The binder covers a mostly helical patch on a bacterial protein tyrosine phosphatase. Leucine and phenylalanine side chains make part of this surface greasy, while a short loop and the helix near the C-terminus supply polar and charged groups.

Target sequence: MKVLILCTGNSCRSQMAHGFLQALAPGYEVFSAGTHPAKEVHPFAVQVMAELQIDISKHQPRSVNQYLLEPWDLVWTVCGDAEENCPLFTGQVGKQIHLGFADPARFSGTPEEVLQGFRQVRDEIGSVCNRLINKKEAGCHLD

The binder is a nanobody, whose loops CDR1, CDR2 and CDR3 face the patch.

Starting sequence: QVQLQESGGGLVQPGGSLRLSCAASGTISRIILMGWYRQAPGKERELVASINILGVTKYAESVEGRFTISRDNVKNTLYLQMNSLKPEDTAMYYCRDDFGNSWGQGTQVTVSS

This is the structural model for those sequences.
């Protein structure tokens, strides 16, 4: 199964989802991309994933344009806020889903408070990834 | 919520071995990170070893080389093989689902001559 996970920057949410999905489903081919890719994976995303012993430190944000010409089994858009400019995938895809999360890079506070926000979004992403892998019915609702 | 049940504790002489088991049940979620923790009388609970769903392990320095953590992802079962046991390994040993923040009831390990 070939999966593309999309957001805007490909630095936080889509990278954490990429790490989780590849860990939970090692037989999948998992990729992630953004419409406006950041320079690097966010250090807090690397840190909170390392707390679960999942290493995303070697991941590189990539442009979605690299992936438009090949077919995909699933495209998952992880942008969470209604006002966020979520990408629409216009390439060949078997199924598209939109299951979004708050952008932890927009949280404010002390470094520890922001890091706790990353942990919260990480945990939400991990729970959704687990449900996606464990559920066998395609019509199962996801909150 | 995941329910965790430890077994395999007991009394053993120094230099001996024990194998602890932890069976996980009560949820369809895959358990991303599991660990063994221990608490000796008068001490704080400490991490002994952890293993994630990919098989990536971590060990406390005091047990590295002597203990081996493993897991069976099909059975959702966690194991701790404890070799070359020392009196300072005496503690209540707990299984934990670190991602789900669930604890077992514990199994006692006592190492005395």
């Amino acid at each position: 199964m070939k999966v593309l996970i999309l957001c805007t920057g490909n630095s936080c949410r889509s990278q954490m989802a990429h790490g989780f999905l590849q860990a939970l489903a090692p037989g999948y081919e998992v990729f992630s991309a953004g419409t406006h890719p950041a320079k690097e994976v966010h250090p807090f995303a690397v840190q909170v994933m390392a707390e679960l012993q999942i290493d995303i430190s070697k991941h590189q944000p990539r442009s979605v344009n690299q992936y438009l010409l090949e077919p995909w089994d699933l495209v998952w858009t992880v942008c969470g806020d209604a006002e966020e400019n979520c990408p629409l995938f216009t390439g060949q895809v078997g199924k598209q889903i939109h299951l979004g999360f708050a952008d932890p890079a927009r949280f404010s506070g002390t470094p520890e408070e922001v890091l706790q926000g990353f942990r919260q979004v990480r945990d939400e992403i991990g729970s959704v990834c687990n449900r996606l892998i464990n559920k066998k019915e395609a019509g199962c609702h996801l909150d | 919520q995941v329910q965790l049940q430890e077994s395999g504790g007991g009394l053993v002489q120094p230099g001996g071995s024990l194998r602890l088991s932890c069976a996980a049940s009560g949820t369809i979620s895959r358990i991303i990170l599991m660990g063994w923790y221990r608490q000796a009388p008068g001490k704080e609970r400490e991490l002994v070893a952890s293993i994630n769903i990919l098989g990536v392990t971590k060990y406390a320095e005091s047990v590295e080389g002597r203990f081996t953590i493993s897991r069976d992802n099909v059975k959702n079962t966690l194991y701790l093989q404890m070799n070359s046991l020392k009196p300072e390994d005496t503690a209540m040993y707990y299984c934990r689902d670190d991602f789900g923040n669930s604890w077992g009831q514990g199994t006692q390990v006592t190492v005395s001559s």

Residues are numbered sequentially along each chain, not by an antibody scheme. Every structure and outcome here is computed, and none has been tested experimentally. Each round edits the best design so far, called the parent, and is compared with it.

## Round 1: positions 29 and 54

What happens with asparagine in place of the binder's Ser29 and methionine in place of its Leu54? Ser29, in CDR1, grazes the target's Asn130 and Asn134, while Leu54, in CDR2, rests on the target's Ala23.

The modelled interface deteriorates sharply, and the parent stays. No reliable pose emerges, so there are no new contacts to inspect, and the loss cannot be assigned to either edit.

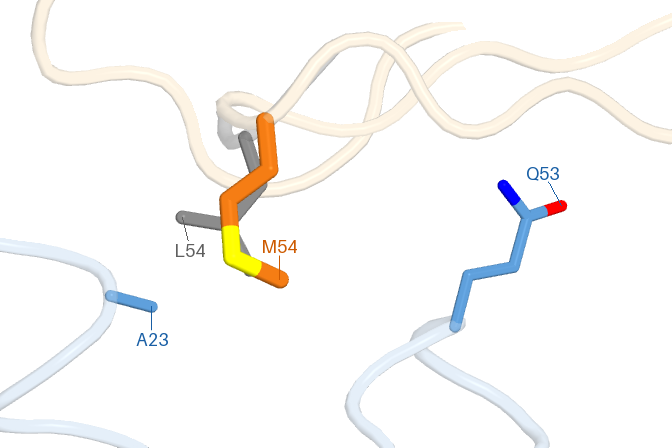
Methionine in place of Leu54 near the target's Ala23 and Gln53, with the old side chain gray, the new one orange and target residues blue. The close-ups each come from a single predicted structure, whose polar contacts are dashed; only those that persist from model to model count as bonds in the text.

## Round 2: position 29

How does the binder fare with alanine in place of Ser29, which only brushes the target's Asn130 and Asn134?

The edit is expected to reduce affinity and is dropped. The binder's placement becomes uncertain, which such light contacts do not explain. Alanine lacks only serine's hydroxyl, so that group may help shape CDR1.

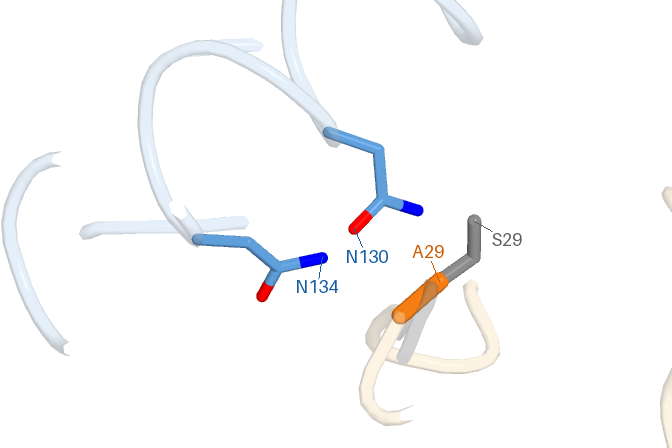
Alanine in place of Ser29, with the target's Asn130 and Asn134.

## Round 3: position 52

Asn52, in the binder's CDR2, hydrogen-bonds to the backbone of the target's Leu52 and Gln53 and lies against Gln53. What does arginine in place of Asn52 do?

A large drop in affinity is predicted, with no dependable pose, so asparagine stays. Arginine can donate hydrogen bonds, but from the end of a much longer chain, probably overshooting backbone groups that the short amide reaches neatly.

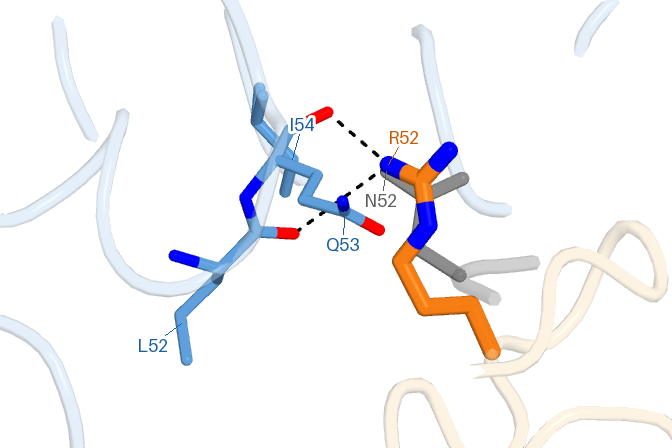
Arginine in place of Asn52, with the target's Leu52, Gln53 and Ile54.

## Round 4: position 33

The binder's Leu33, in CDR1, sits against the target's Leu52 and Gln53. What follows from tyrosine in place of Leu33?

The modelled interface deteriorates badly, and the edit is discarded. The variant has no trustworthy pose. A plausible reason is that a broad, rigid ring cannot fit the space leucine fills beside the target loop.

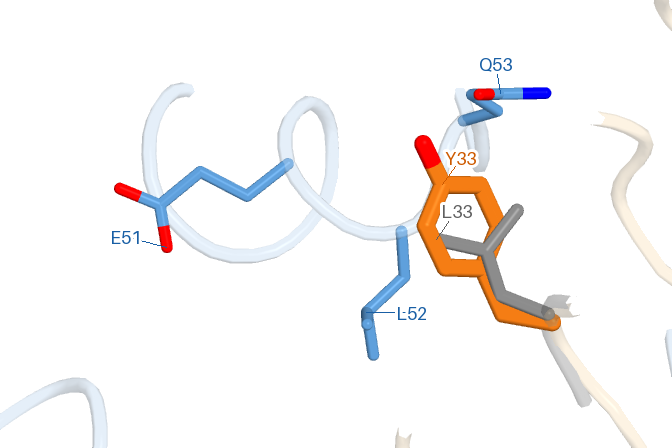
Tyrosine in place of Leu33, overlaid on the parent's pose, with the target's Glu51, Leu52 and Gln53.

## Round 5: position 52

What about threonine in place of the binder's Asn52, the residue that hydrogen-bonds to the backbone of the target's Leu52 and Gln53?

This is expected to reduce affinity greatly, and the parent is retained. The binder finds no convincing placement. Threonine is small and polar, but its hydroxyl sits closer to the main chain and likely cannot reproduce the amide's bonding geometry.

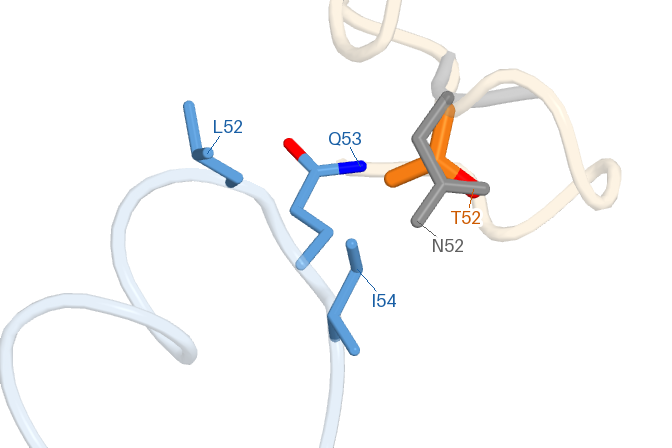
Threonine in place of Asn52, overlaid on the parent's pose, with the target's Leu52, Gln53 and Ile54.

## Round 6: position 54

The binder's Leu54 leans on the target's Ala23. What is the effect of glycine in place of Leu54?

The modelled interface improves, and this design becomes the parent. Gly54 hardly meets Ala23, and the binder's Phe99 loses its contact with the target's Gly126, so added packing is not the explanation. Glycine allows backbone angles that other residues resist, and may let the CDR2 turn settle more comfortably.

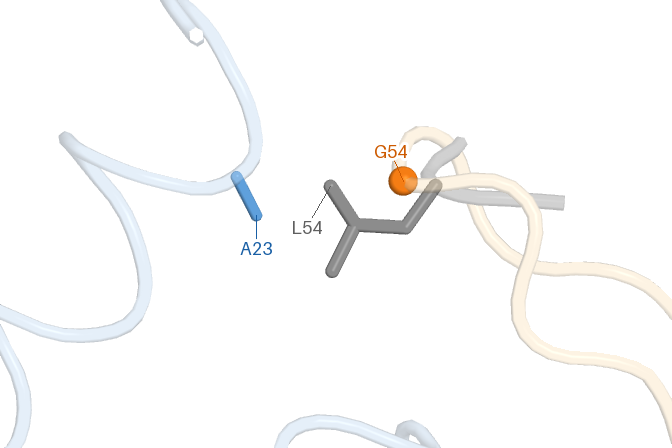
Glycine in place of Leu54, with the target's Ala23.

## Round 7: positions 30 and 56

In this parent, Arg30 of CDR1 hydrogen-bonds to the backbone of the target's Leu24, packs against Leu24 and Ile133, and forms a salt bridge with Glu137. Its own backbone bonds to the target's Asn130. Val56 of CDR2 meets the target's Gln53 through packing and a backbone hydrogen bond. What comes of aspartate in place of Arg30 together with asparagine in place of Val56?

The pair is expected to reduce affinity severely, and neither edit is kept. No credible pose remains. Aspartate brings a negative charge toward Glu137 and asparagine replaces a nonpolar contact, but this round cannot separate those effects.

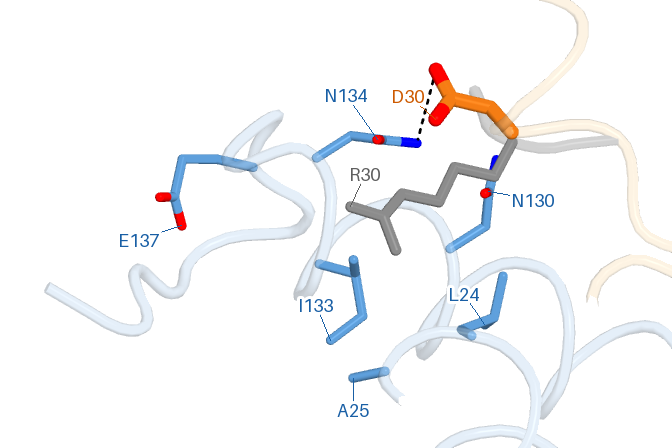
Aspartate in place of Arg30, with target residues including Leu24, Asn130, Ile133 and Glu137.

## Round 8: positions 52 and 56

The binder's Asn52 bonds to the backbone of the target's Leu52 and Gln53, and its Val56 also holds Gln53. How does the design respond to glutamine in place of Asn52 and asparagine in place of Val56?

The modelled interface deteriorates steeply, with no well-defined pose, and the parent stands. Glutamine carries the same amide one carbon farther out. If reach matters at position 52, that could be enough, although the edit at 56 may share the blame.

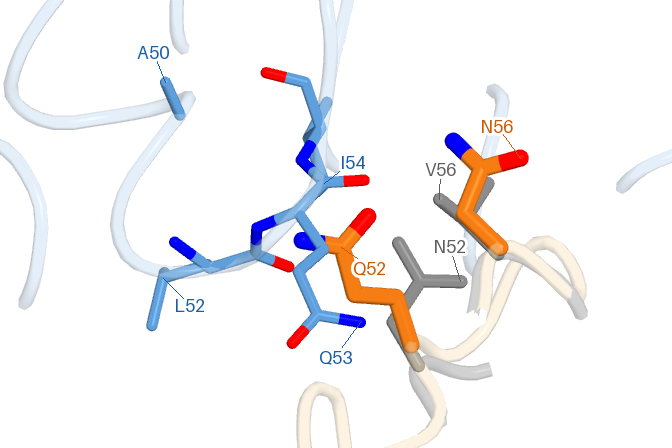
Glutamine in place of Asn52 and asparagine in place of Val56, overlaid on the parent's pose, with the target's Ala50, Leu52, Gln53 and Ile54.

## Round 9: position 30

What does aspartate in place of the binder's Arg30 do alone? The arginine links the target's Leu24, Asn130, Ile133 and Glu137.

It is expected to reduce affinity drastically and is rejected. The pose is again unresolved, so this edit can cause a large loss without any change at 56. Aspartate is probably too short to reach Leu24, and its charge may repel Glu137.

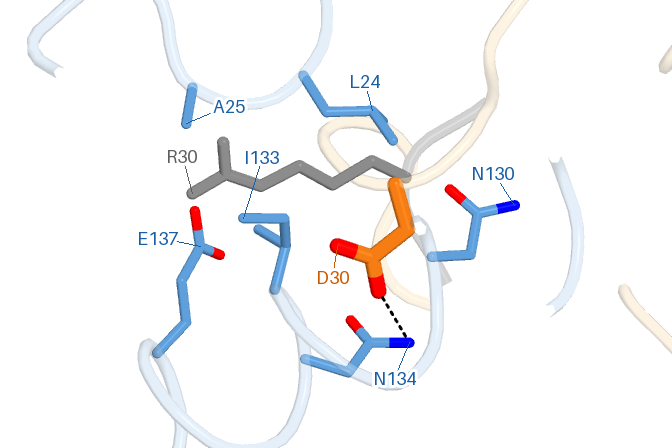
Aspartate in place of Arg30, with target residues including Leu24, Asn130, Ile133 and Glu137.

## Round 10: positions 30 and 56

The binder's Arg30 spans the target from Leu24 to Glu137, and its Val56 lies on the target's Gln53. What results from threonine in place of both Arg30 and Val56?

The modelled interface deteriorates greatly, leaving no reliable pose, and both edits are dropped. Threonine nearly matches valine's shape but has neither arginine's length nor its charge. Position 30 is therefore the likelier cause, though that is not isolated here.

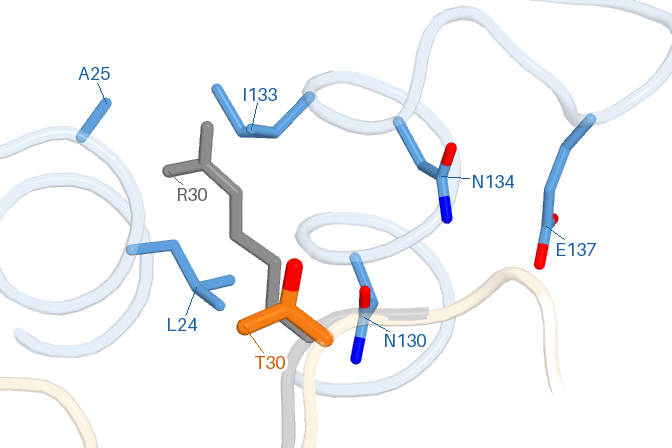
Threonine in place of Arg30, with target residues including Leu24, Asn130, Ile133 and Glu137.

## Round 11: position 30

How does serine in place of the binder's Arg30 compare, given the arginine's contacts with the target's Leu24, Asn130, Ile133 and Glu137?

Predicted affinity falls a long way and the placement is uncertain, so Arg30 stays. Serine is neutral, so repulsion cannot be the whole story at this position. Every replacement tried is short, which suggests a need for arginine's long packing surface and hydrogen-bonding tip.

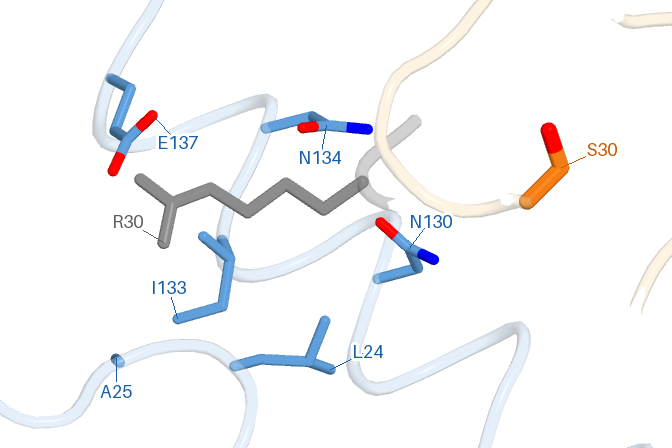
Serine in place of Arg30, overlaid on the parent's pose, with target residues including Leu24, Asn130, Ile133 and Glu137.

## Round 12: positions 28 and 99

Ile28, in CDR1, now only skims the target's Asn134, while Phe99, in CDR3, lies against the target's Phe20, Leu52 and Asp123. What happens with serine in place of Ile28 and leucine in place of Phe99?

Together they are expected to enhance affinity, and both are carried forward. The backbone of Ser28 hydrogen-bonds to Asn134, while Leu99 keeps only the Leu52 contact. Smaller side chains may let the loops seat better, but neither edit can be credited alone.

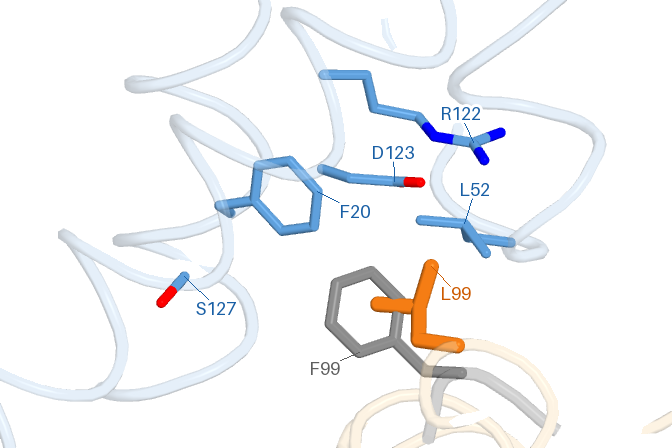
Leucine in place of Phe99, with target residues including Phe20, Leu52 and Asp123.

## Round 13: positions 32 and 57

The binder's Ile32, in CDR1, nestles among the target's Phe20, Leu24 and Leu52, and its Thr57, in CDR2, grazes the target's Gln53. What is the result of methionine in place of Ile32 and asparagine in place of Thr57?

The modelled interface deteriorates, so the parent is unchanged. Both new residues touch the same partners as before, so the contacts offer no explanation. Flexible methionine may pay more to settle into the greasy patch than branched isoleucine, but Asn57 could equally be responsible.

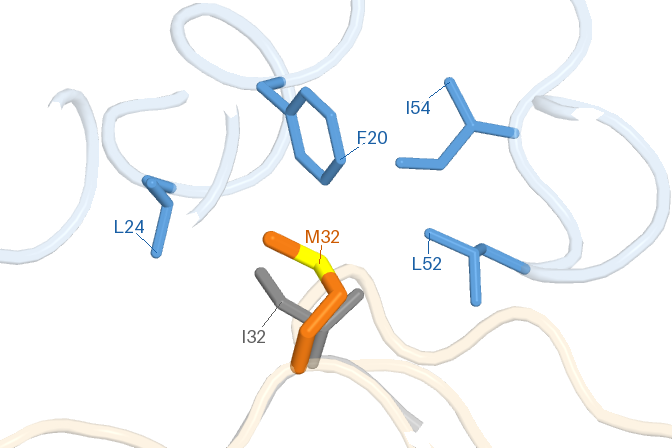
Methionine in place of Ile32, with the target's Phe20, Leu24, Leu52 and Ile54.

## Round 14: positions 29 and 56

What follows from histidine in place of the binder's Ser29 and glutamine in place of its Val56? The serine lightly touches the target's Asn130 and Asn134, and the valine has packing and a backbone hydrogen bond with the target's Gln53.

The combination is expected to reduce affinity and is set aside. His29 presses on Asn130, and Gln56 keeps the backbone bond but loses the packing. Elsewhere, the binder's Lys58 comes to rest on Gln53 and its Leu99 leaves the target's Leu52. The lost nonpolar contacts may outweigh the gains, with either edit a possible cause.

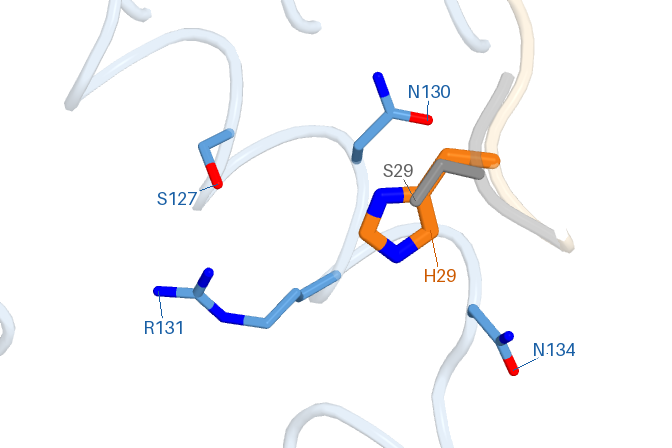
Histidine in place of Ser29, with the target's Ser127, Asn130, Arg131 and Asn134.

## Round 15: position 33

The binder's Leu33 still rests on the target's Leu52 and Gln53. What does phenylalanine in place of Leu33 do?

The modelled interface deteriorates sharply and has no dependable pose, so leucine remains. Phenylalanine is tyrosine without the hydroxyl, and their shared outcome points to the ring's bulk or shape as the likely problem.

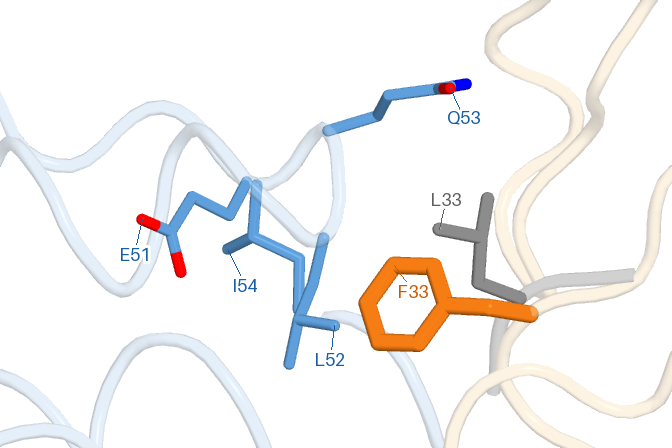
Phenylalanine in place of Leu33, overlaid on the parent's pose, with the target's Glu51, Leu52, Gln53 and Ile54.

## Round 16: position 53

Ile53, in the binder's CDR2, contacts the target's Ala23. How does valine in place of Ile53 fare?

The edit is expected to enhance affinity and joins the parent. Val53 meets both Ala23 and Leu24 of the target, and the binder's Leu99 gains contact with the target's Asp123. Removing a carbon while keeping the branched, nonpolar shape may let the binder sit closer to the helix.

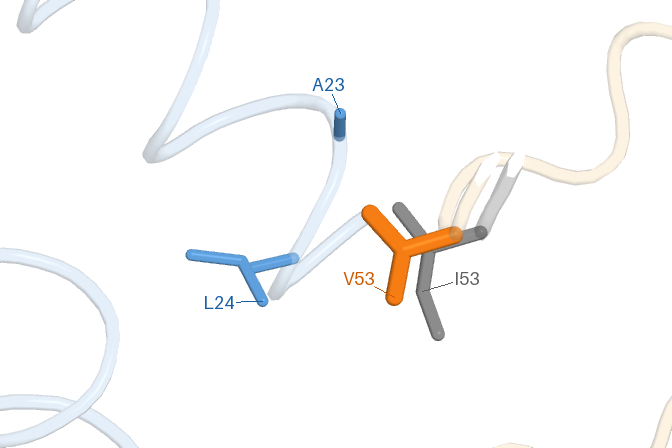
Valine in place of Ile53, with the target's Ala23 and Leu24.

## Round 17: position 99

The binder's Leu99 now touches the target's Leu52 and Asp123. What changes with histidine in place of Leu99?

The modelled interface holds about steady, and the parent is kept. His99 preserves both contacts and adds a hydrogen bond to Asp123. That bond may only repay the cost of taking polar groups out of water.

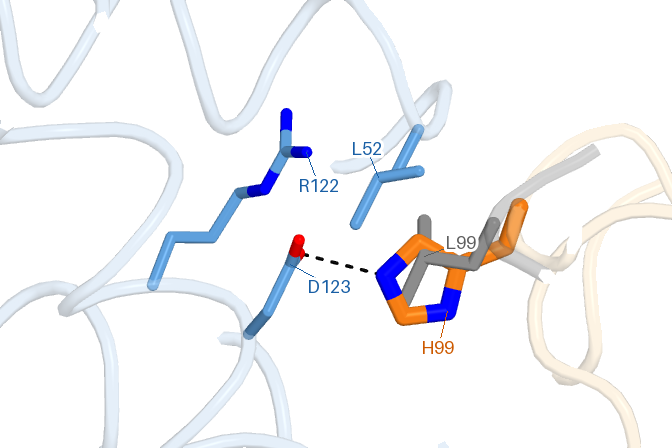
Histidine in place of Leu99, with the target's Leu52, Arg122 and Asp123.

## What the predictions favor

The best design comes from round 16 and differs from the start at Ser28, Val53, Gly54 and Leu99. Its modelled interface is much improved over the starting one and is predicted with confidence.

Final sequence: QVQLQESGGGLVQPGGSLRLSCAASGTSSRIILMGWYRQAPGKERELVASINVGGVTKYAESVEGRFTISRDNVKNTLYLQMNSLKPEDTAMYYCRDDLGNSWGQGTQVTVSS

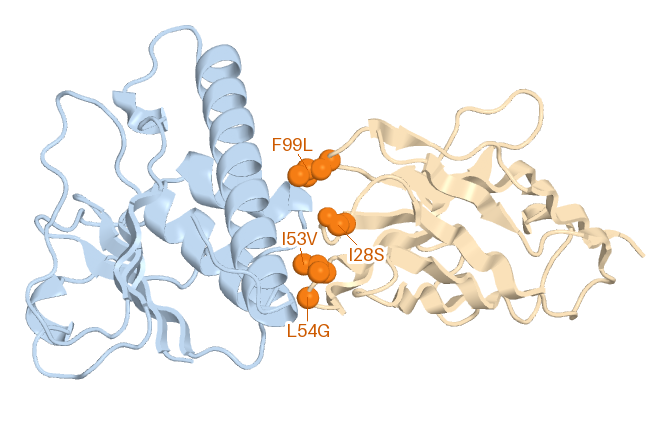
The final complex, with the target pale blue, the binder pale orange and side chains that differ from the start as orange spheres.

Along the helices, the predictions favor arginine at binder position 30, packing against the target's Leu24 and bonding to its backbone. The salt bridge to Glu137 is absent from the final model, so reach may matter more than charge. The binder's Ser28 and Arg30 use their backbones to hold the target's Asn134 and Asn130, and serine is preferred between them at 29.

At the target loop, the favored residue is the binder's Asn52, whose short amide suits the backbone of Leu52 and Gln53. The binder's Ser50 and Val56 also hold Gln53, though neither was edited alone.

The nonpolar surface formed by the target's Phe20, Ala23, Leu24 and Leu52 appears to suit modest aliphatic side chains: the binder's Ile32, Leu33 and Val53, with glycine at 54. Position 99 takes leucine or histidine about equally well. The predictions argue most strongly against short residues at 30, aromatic rings at 33 and replacing the asparagine at 52.